# Mutating a minibinder against a Pseudomonas syringae protease

We began with a helical minibinder of 73 residues, seated against a papain-like cysteine protease family protein from the Pseudomonas syringae group. Every structure here, and every gain, loss or tie, was a computational estimate rather than a measurement.

The target, possibly one domain of the full protein: MEQFIQNEGLSRVDLPANREFSHEELGELLYRHGPIIFGWQTPSNSWHMSILTGVDPASSKIIFHDPRHGPNFMTPISEFNQCLAWQVPHAMLYR

The starting binder: PRYGMSLDEMKEVVARHARRADPNDPESIFEAGAEAFGEIFAASPSDADRSELLVSQELLELLDEFFRIVLSQ

From the binder's second helix, Phe30 lay against the target's Gly39, Trp47, Met49, Ala85 and Val88. The third helix set Leu54 and Val55 around target Pro35. The fourth laid Leu59, Leu63 and Phe67 along a target strand bearing Trp47, Met49 and Ile51.

Each variant was built on, and compared with, the best design up to that point, which we called the reference.

## F41W and F67I

F41W with F67I seemed not to matter for predicted binding, so the start remained the reference. In the second helix, Trp41 left target Leu10 for Arg95. In the fourth, Ile67 kept target Met49 but lost Trp47 and His48, while binder Phe66 joined in on Met49. Gains may have offset losses.

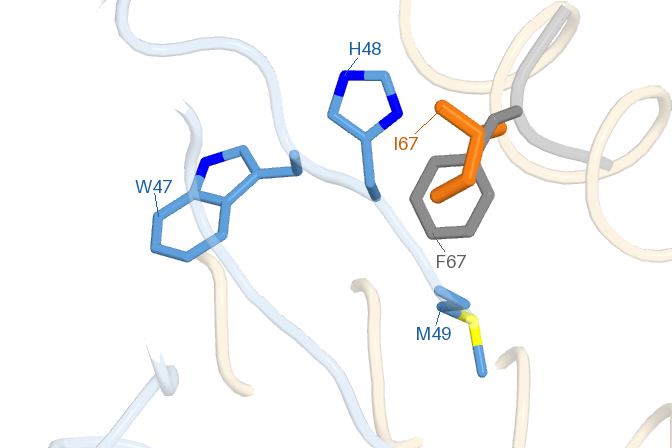
F67I beside target Trp47, His48 and Met49, with the old side chain gray, the new one orange and target residues blue. The close-ups each come from a single predicted structure, whose polar contacts are dashed; a bond that most other predictions lack is treated as absent in the text.

## S51H and L59F

With S51H and L59F, the binder's modelled hold on the target tightened greatly, and this became the reference. In the third helix, Ser51 had hydrogen-bonded to target Arg95, whereas His51 rested on Pro35. Phe59 kept the leucine's contact with target Ile51 and also reached Ile37. Both rings plausibly covered this nonpolar patch better, though we could not divide the credit.

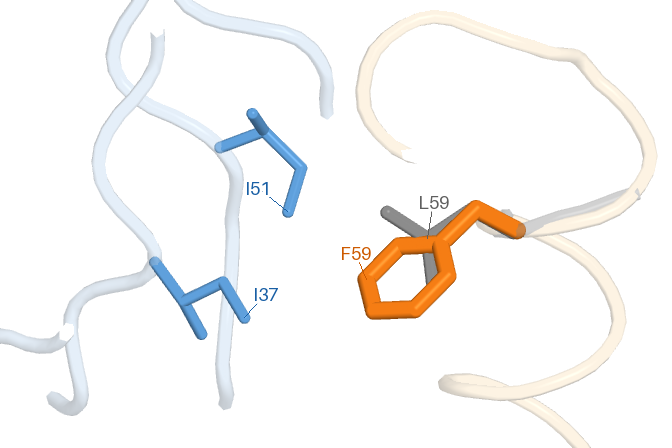
L59F beside target Ile37 and Ile51.

## L63F and F67L

For the variant with L63F and F67L, computed affinity declined steeply, and we kept neither. Leu63 had touched target Met49, Ile51 and Pro67, and Phe67 had covered Trp47, His48 and Met49. Exchanging these side chains left no reliable bound structure. Since the composition was unchanged, shape at each site probably mattered more than overall hydrophobicity.

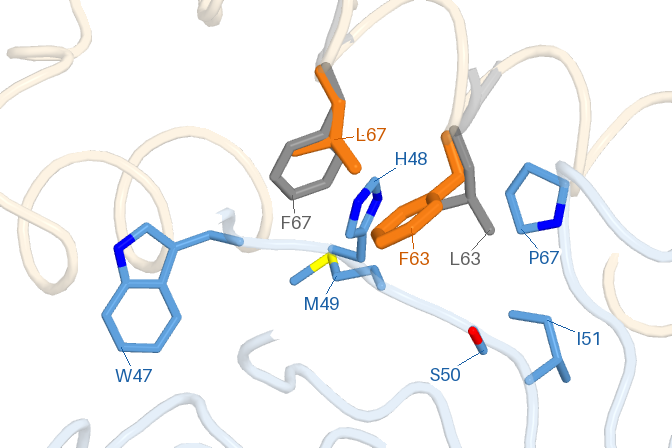
L63F and F67L laid onto the earlier design's pose, near target Trp47, Met49, Ile51 and Pro67.

## F30W and F67A

The variant carrying F30W and F67A had a far lower predicted affinity than the reference, which stayed. It could not be placed on the target with confidence. Both phenylalanines had leaned on target Trp47 and Met49. Tryptophan may have been too large for the site over target Gly39, while alanine would have removed most of the other ring's surface.

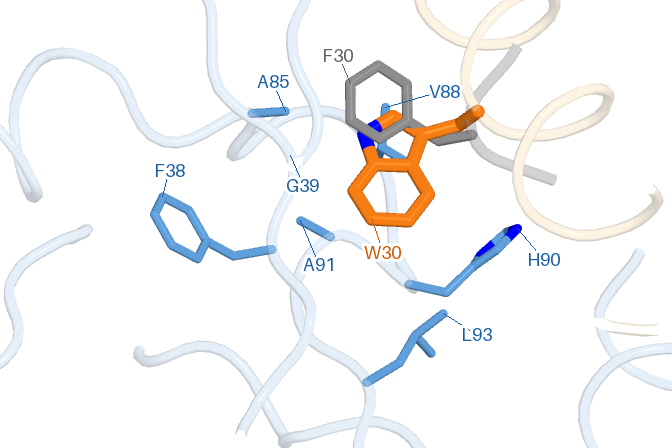
F30W among target Gly39, Ala85, Val88 and His90.

## R50Y and L54W

For modelled binding, R50Y with L54W was very harmful, and this third-helix pair was dropped. Tyr50 lay against target Arg95, as the arginine had. Trp54 retained target Pro35 and Ile37 and added Leu10 and Ile51, but binder Val55 came off Pro35. The bulky indole may have disturbed the helix's seating, so touching more residues need not have meant fitting better.

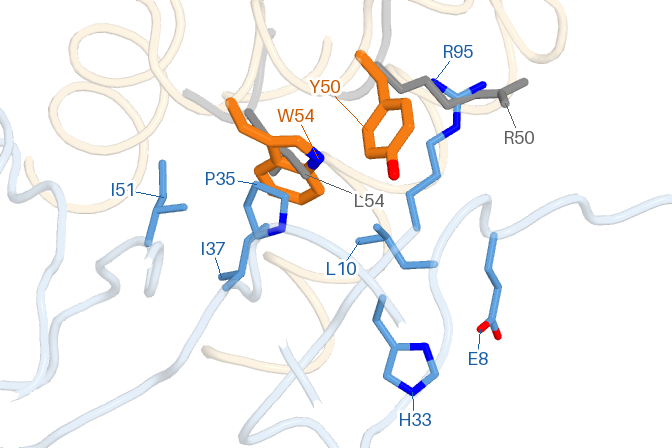
R50Y and L54W near target Leu10, Pro35, Ile37, Ile51 and Arg95.

## L54S and L63A

L54S with L63A seemed to hurt predicted binding badly, and the reference stood. No dependable pose emerged. Leu54 had covered target Pro35 and Ile37, and Leu63 had covered Met49, Ile51 and Pro67. Shortening both presumably stripped hydrophobic support from two helices at once.

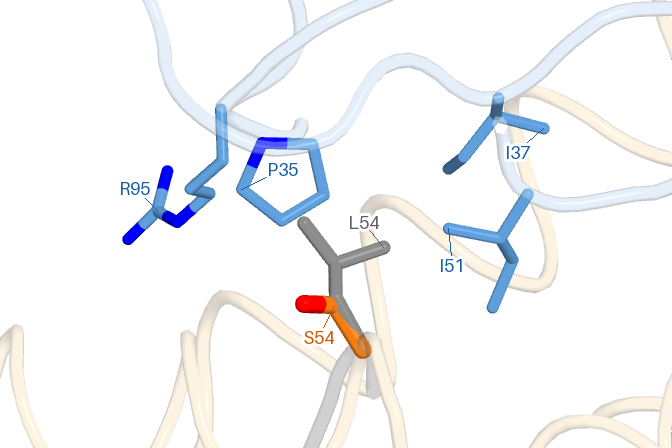
L54S beside target Pro35, Ile37, Ile51 and Arg95.

## F30Y and E31D

With F30Y and E31D, the computed hold loosened sharply, so neither was retained. Tyr30 kept the phenylalanine's partners and added hydrogen bonds to the backbone of target Trp40 and His48. Next door, Asp31 hydrogen-bonded to target His90, where glutamate had simply rested. These contacts did not explain the loss. Perhaps taking the hydroxyl out of water cost more than its new bonds repaid.

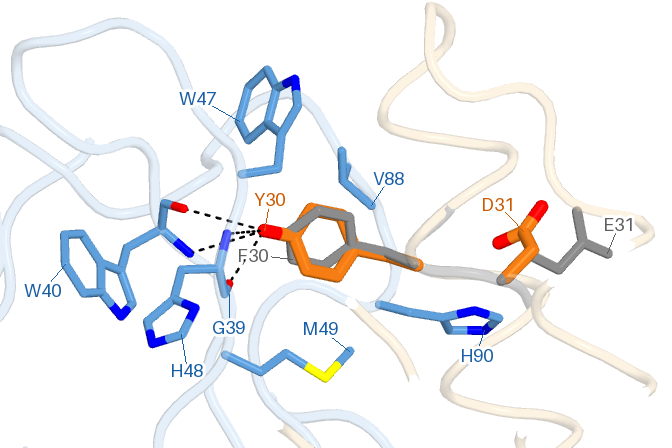
F30Y and E31D with target Gly39, Trp40, His48 and His90.

## E31S and D64Y

For the E31S and D64Y variant, predicted affinity held about steady, and the reference did not change. The short Ser31 only grazed target His90. In the fourth helix, Tyr64 settled on target Pro67, which the aspartate had hardly reached. Either both contacts mattered little or the two changes cancelled.

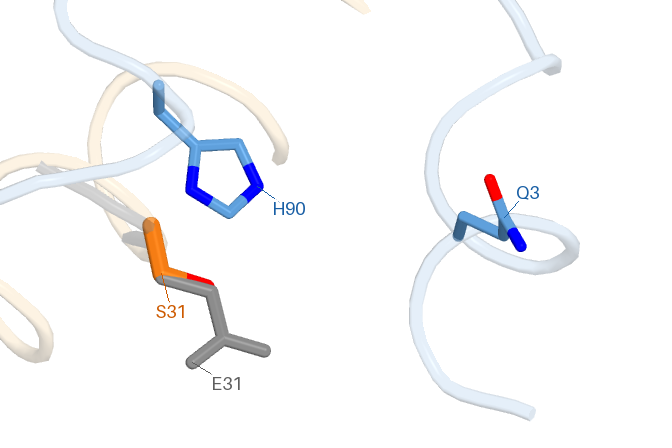
E31S near target Gln3 and His90.

## F30H and L63F

Compared with the reference, the variant with F30H and L63F had a much lower computed affinity and was set aside. Its position on the target was uncertain, leaving no new contacts to read. Histidine brought polarity to the site by target Met49 and Val88, and phenylalanine brought bulk to the site by Ile51 and Pro67. Either could have spoiled the fit.

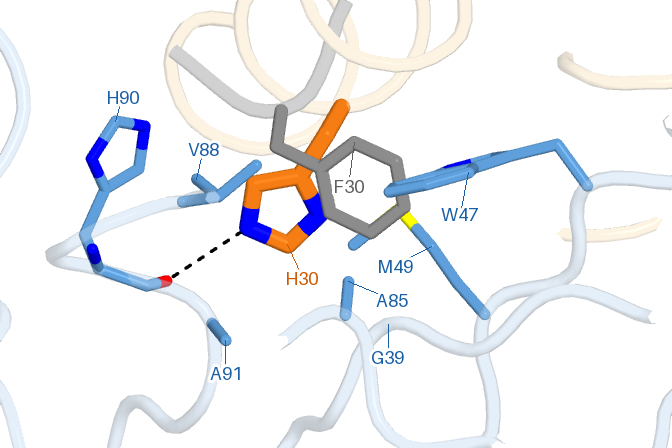
F30H among target Gly39, Trp47, Met49 and Val88.

## D49L and L71E

For predicted binding, D49L with L71E was beneficial, and both entered the reference. Binder position 49, in the third helix, had no lasting target contact before or after. Near the end of the fourth helix, Glu71 brushed target Ser46, Trp47 and His48, whereas leucine had found no steady partner. Elsewhere, binder Ala42 met target Glu8. Such light contacts gave no clear explanation for the gain.

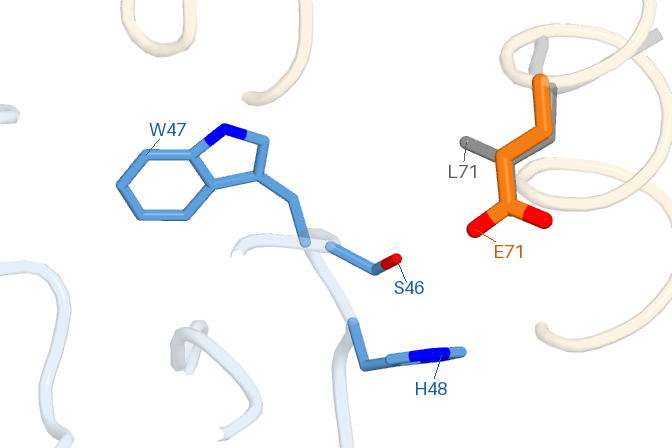
L71E near target Ser46, Trp47 and His48.

## A34L and L63V

A34L with L63V appeared to hurt modelled binding and was not carried forward. In the second helix, Leu34 extended the alanine's contact with target His90 to Leu10 and Leu93. Val63, however, kept only target Met49, losing Ile51 and Pro67, and binder Ala42 parted from target Glu8. Valine's shorter reach may have outweighed the added packing.

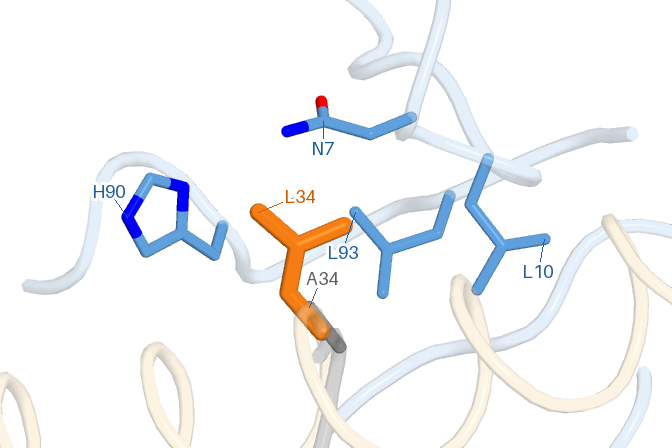
A34L beside target Leu10, His90 and Leu93.

## F41L and L49R

With F41L and L49R, the predicted hold was essentially unchanged, and we kept the reference. Phe41 had rested on target Leu10, while Leu41 only skimmed Leu10, Ile37 and Arg95. Binder Arg49, like the leucine, had no steady partner. Target Arg95 lost its salt bridge to binder Asp47 and lay near the like-charged binder Arg50, apparently at little net cost.

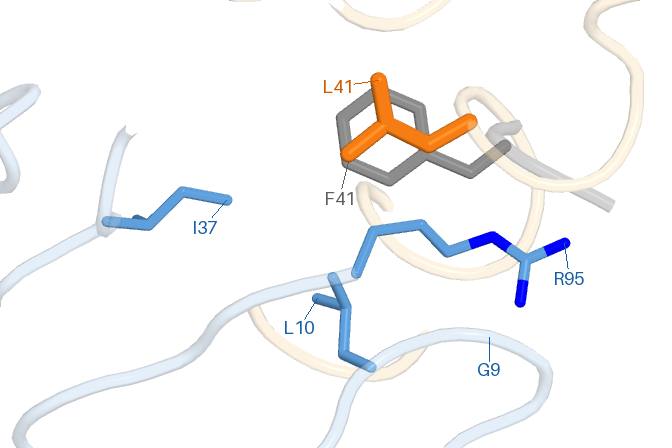
F41L near target Gly9, Leu10, Ile37 and Arg95.

## V55F and L60N

For the variant with V55F and L60N, computed affinity fell a long way, and the pair was discarded. No trustworthy bound arrangement remained. Val55 had sat on target Pro35, and Leu60 on His65, Asp66, Pro67 and Gly70. A ring may have crowded the first site, and a polar amide may have covered the second poorly.

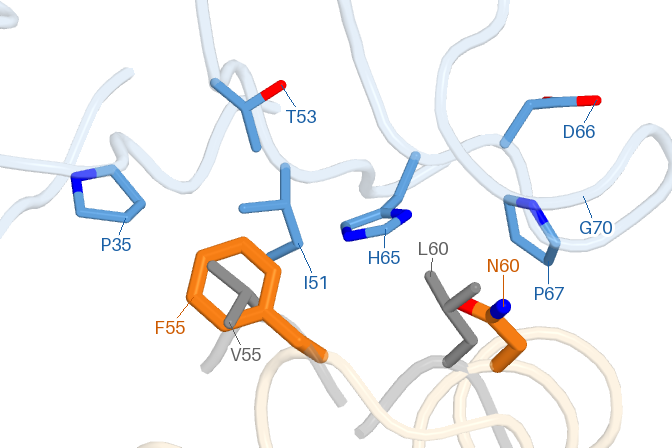
V55F and L60N near target Pro35, His65, Asp66, Pro67 and Gly70.

## P26I and F37Y

The P26I and F37Y variant was expected to bind far more weakly than the reference, which stayed in place. Ile26 kept target Trp47 and Val88 and added Gln87, while Tyr37 met target Met49 as phenylalanine had. Farther off, binder Leu54 lost target Ile51 and binder Leu63 lost Pro67, though each found another partner. The cause was unclear, but replacing a proline at the start of the second helix, or adding a hydroxyl along it, could have shifted the packing.

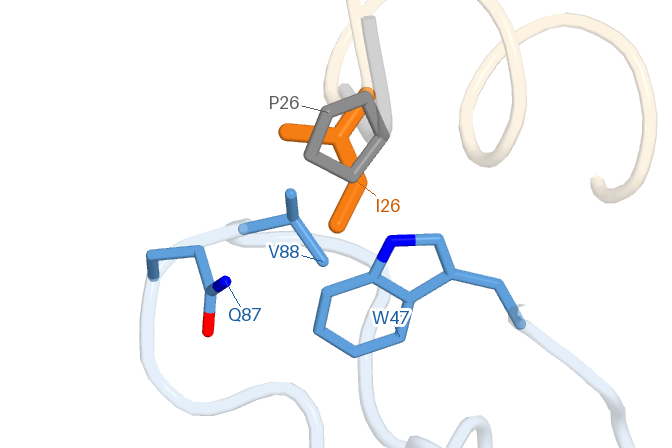
P26I beside target Trp47, Gln87 and Val88.

## S44V and R50A

For computed binding, S44V with R50A was beneficial, giving a new reference. In a binder loop, Ser44 had lacked a steady target contact, but Val44 hydrogen-bonded through its backbone to target Arg95. Ala50 nestled against that arginine, which Arg50 had scarcely touched. The backbone of binder Phe41 also bonded to it, and binder His51 bonded to the backbone of target His33. Removing a nearby positive charge may have let Arg95 settle in, although neither mutation was tested alone.

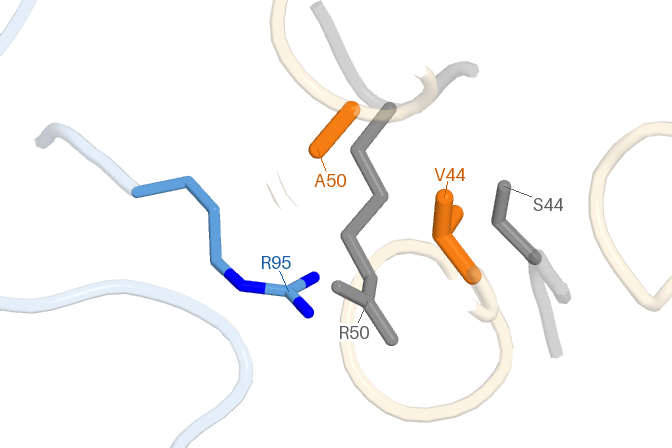
S44V and R50A around target Arg95.

## F41S and E71L

F41S with E71L seemed to make little difference to predicted binding, and neither was adopted. Ser41 preserved the contacts with target Gly9, Leu10 and Arg95, adding hydrogen bonds to Arg95 and the Gly9 backbone. Leu71 gave up the salt bridge that Glu71 had by then formed with target Arg68. The new bonds may have compensated, or the bridge may have been worth little.

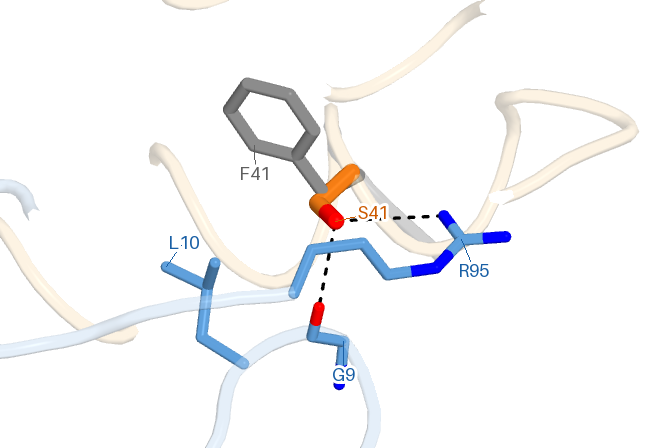
F41S beside target Gly9, Leu10 and Arg95.

## The resulting design and the target's preferences

The best design carried S44V, D49L, R50A, S51H, L59F and L71E. It was predicted to bind far better than the start, with a confidently modelled interface.

Its sequence: PRYGMSLDEMKEVVARHARRADPNDPESIFEAGAEAFGEIFAAVPSDALAHELLVSQEFLELLDEFFRIVESQ

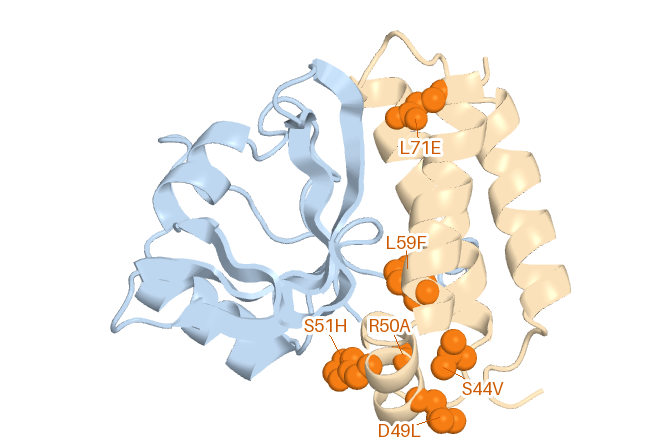
The whole final complex, with the target pale blue, the binder pale orange and side chains that differ from the start as orange spheres.

So what did this target want? The predictions favored a closely fitted hydrophobic face. That meant binder Phe30 over target Gly39, Trp47 and Met49, binder Leu54, Val55 and Phe59 across target Pro35, Ile37 and Ile51, and binder Leu60 and Leu63 around target Pro67. Every variant that altered Phe30, Leu54 or Leu63 fared worse, although each also carried a second mutation.

Around that core, they favored histidine at binder position 51, and a small, uncharged residue at 50 together with valine at 44, with Asp47 and backbone groups receiving target Arg95. Binder positions 41, 49, 64 and 71 looked more forgiving, and position 67 accepted isoleucine in one pairing.

They argued against polar or larger rings at binder position 30, against enlarging or trimming the central leucines, and against the pairs V55F with L60N and P26I with F37Y. Extra contacts and hydrogen bonds did not rescue predicted binding in variants that disturbed this core.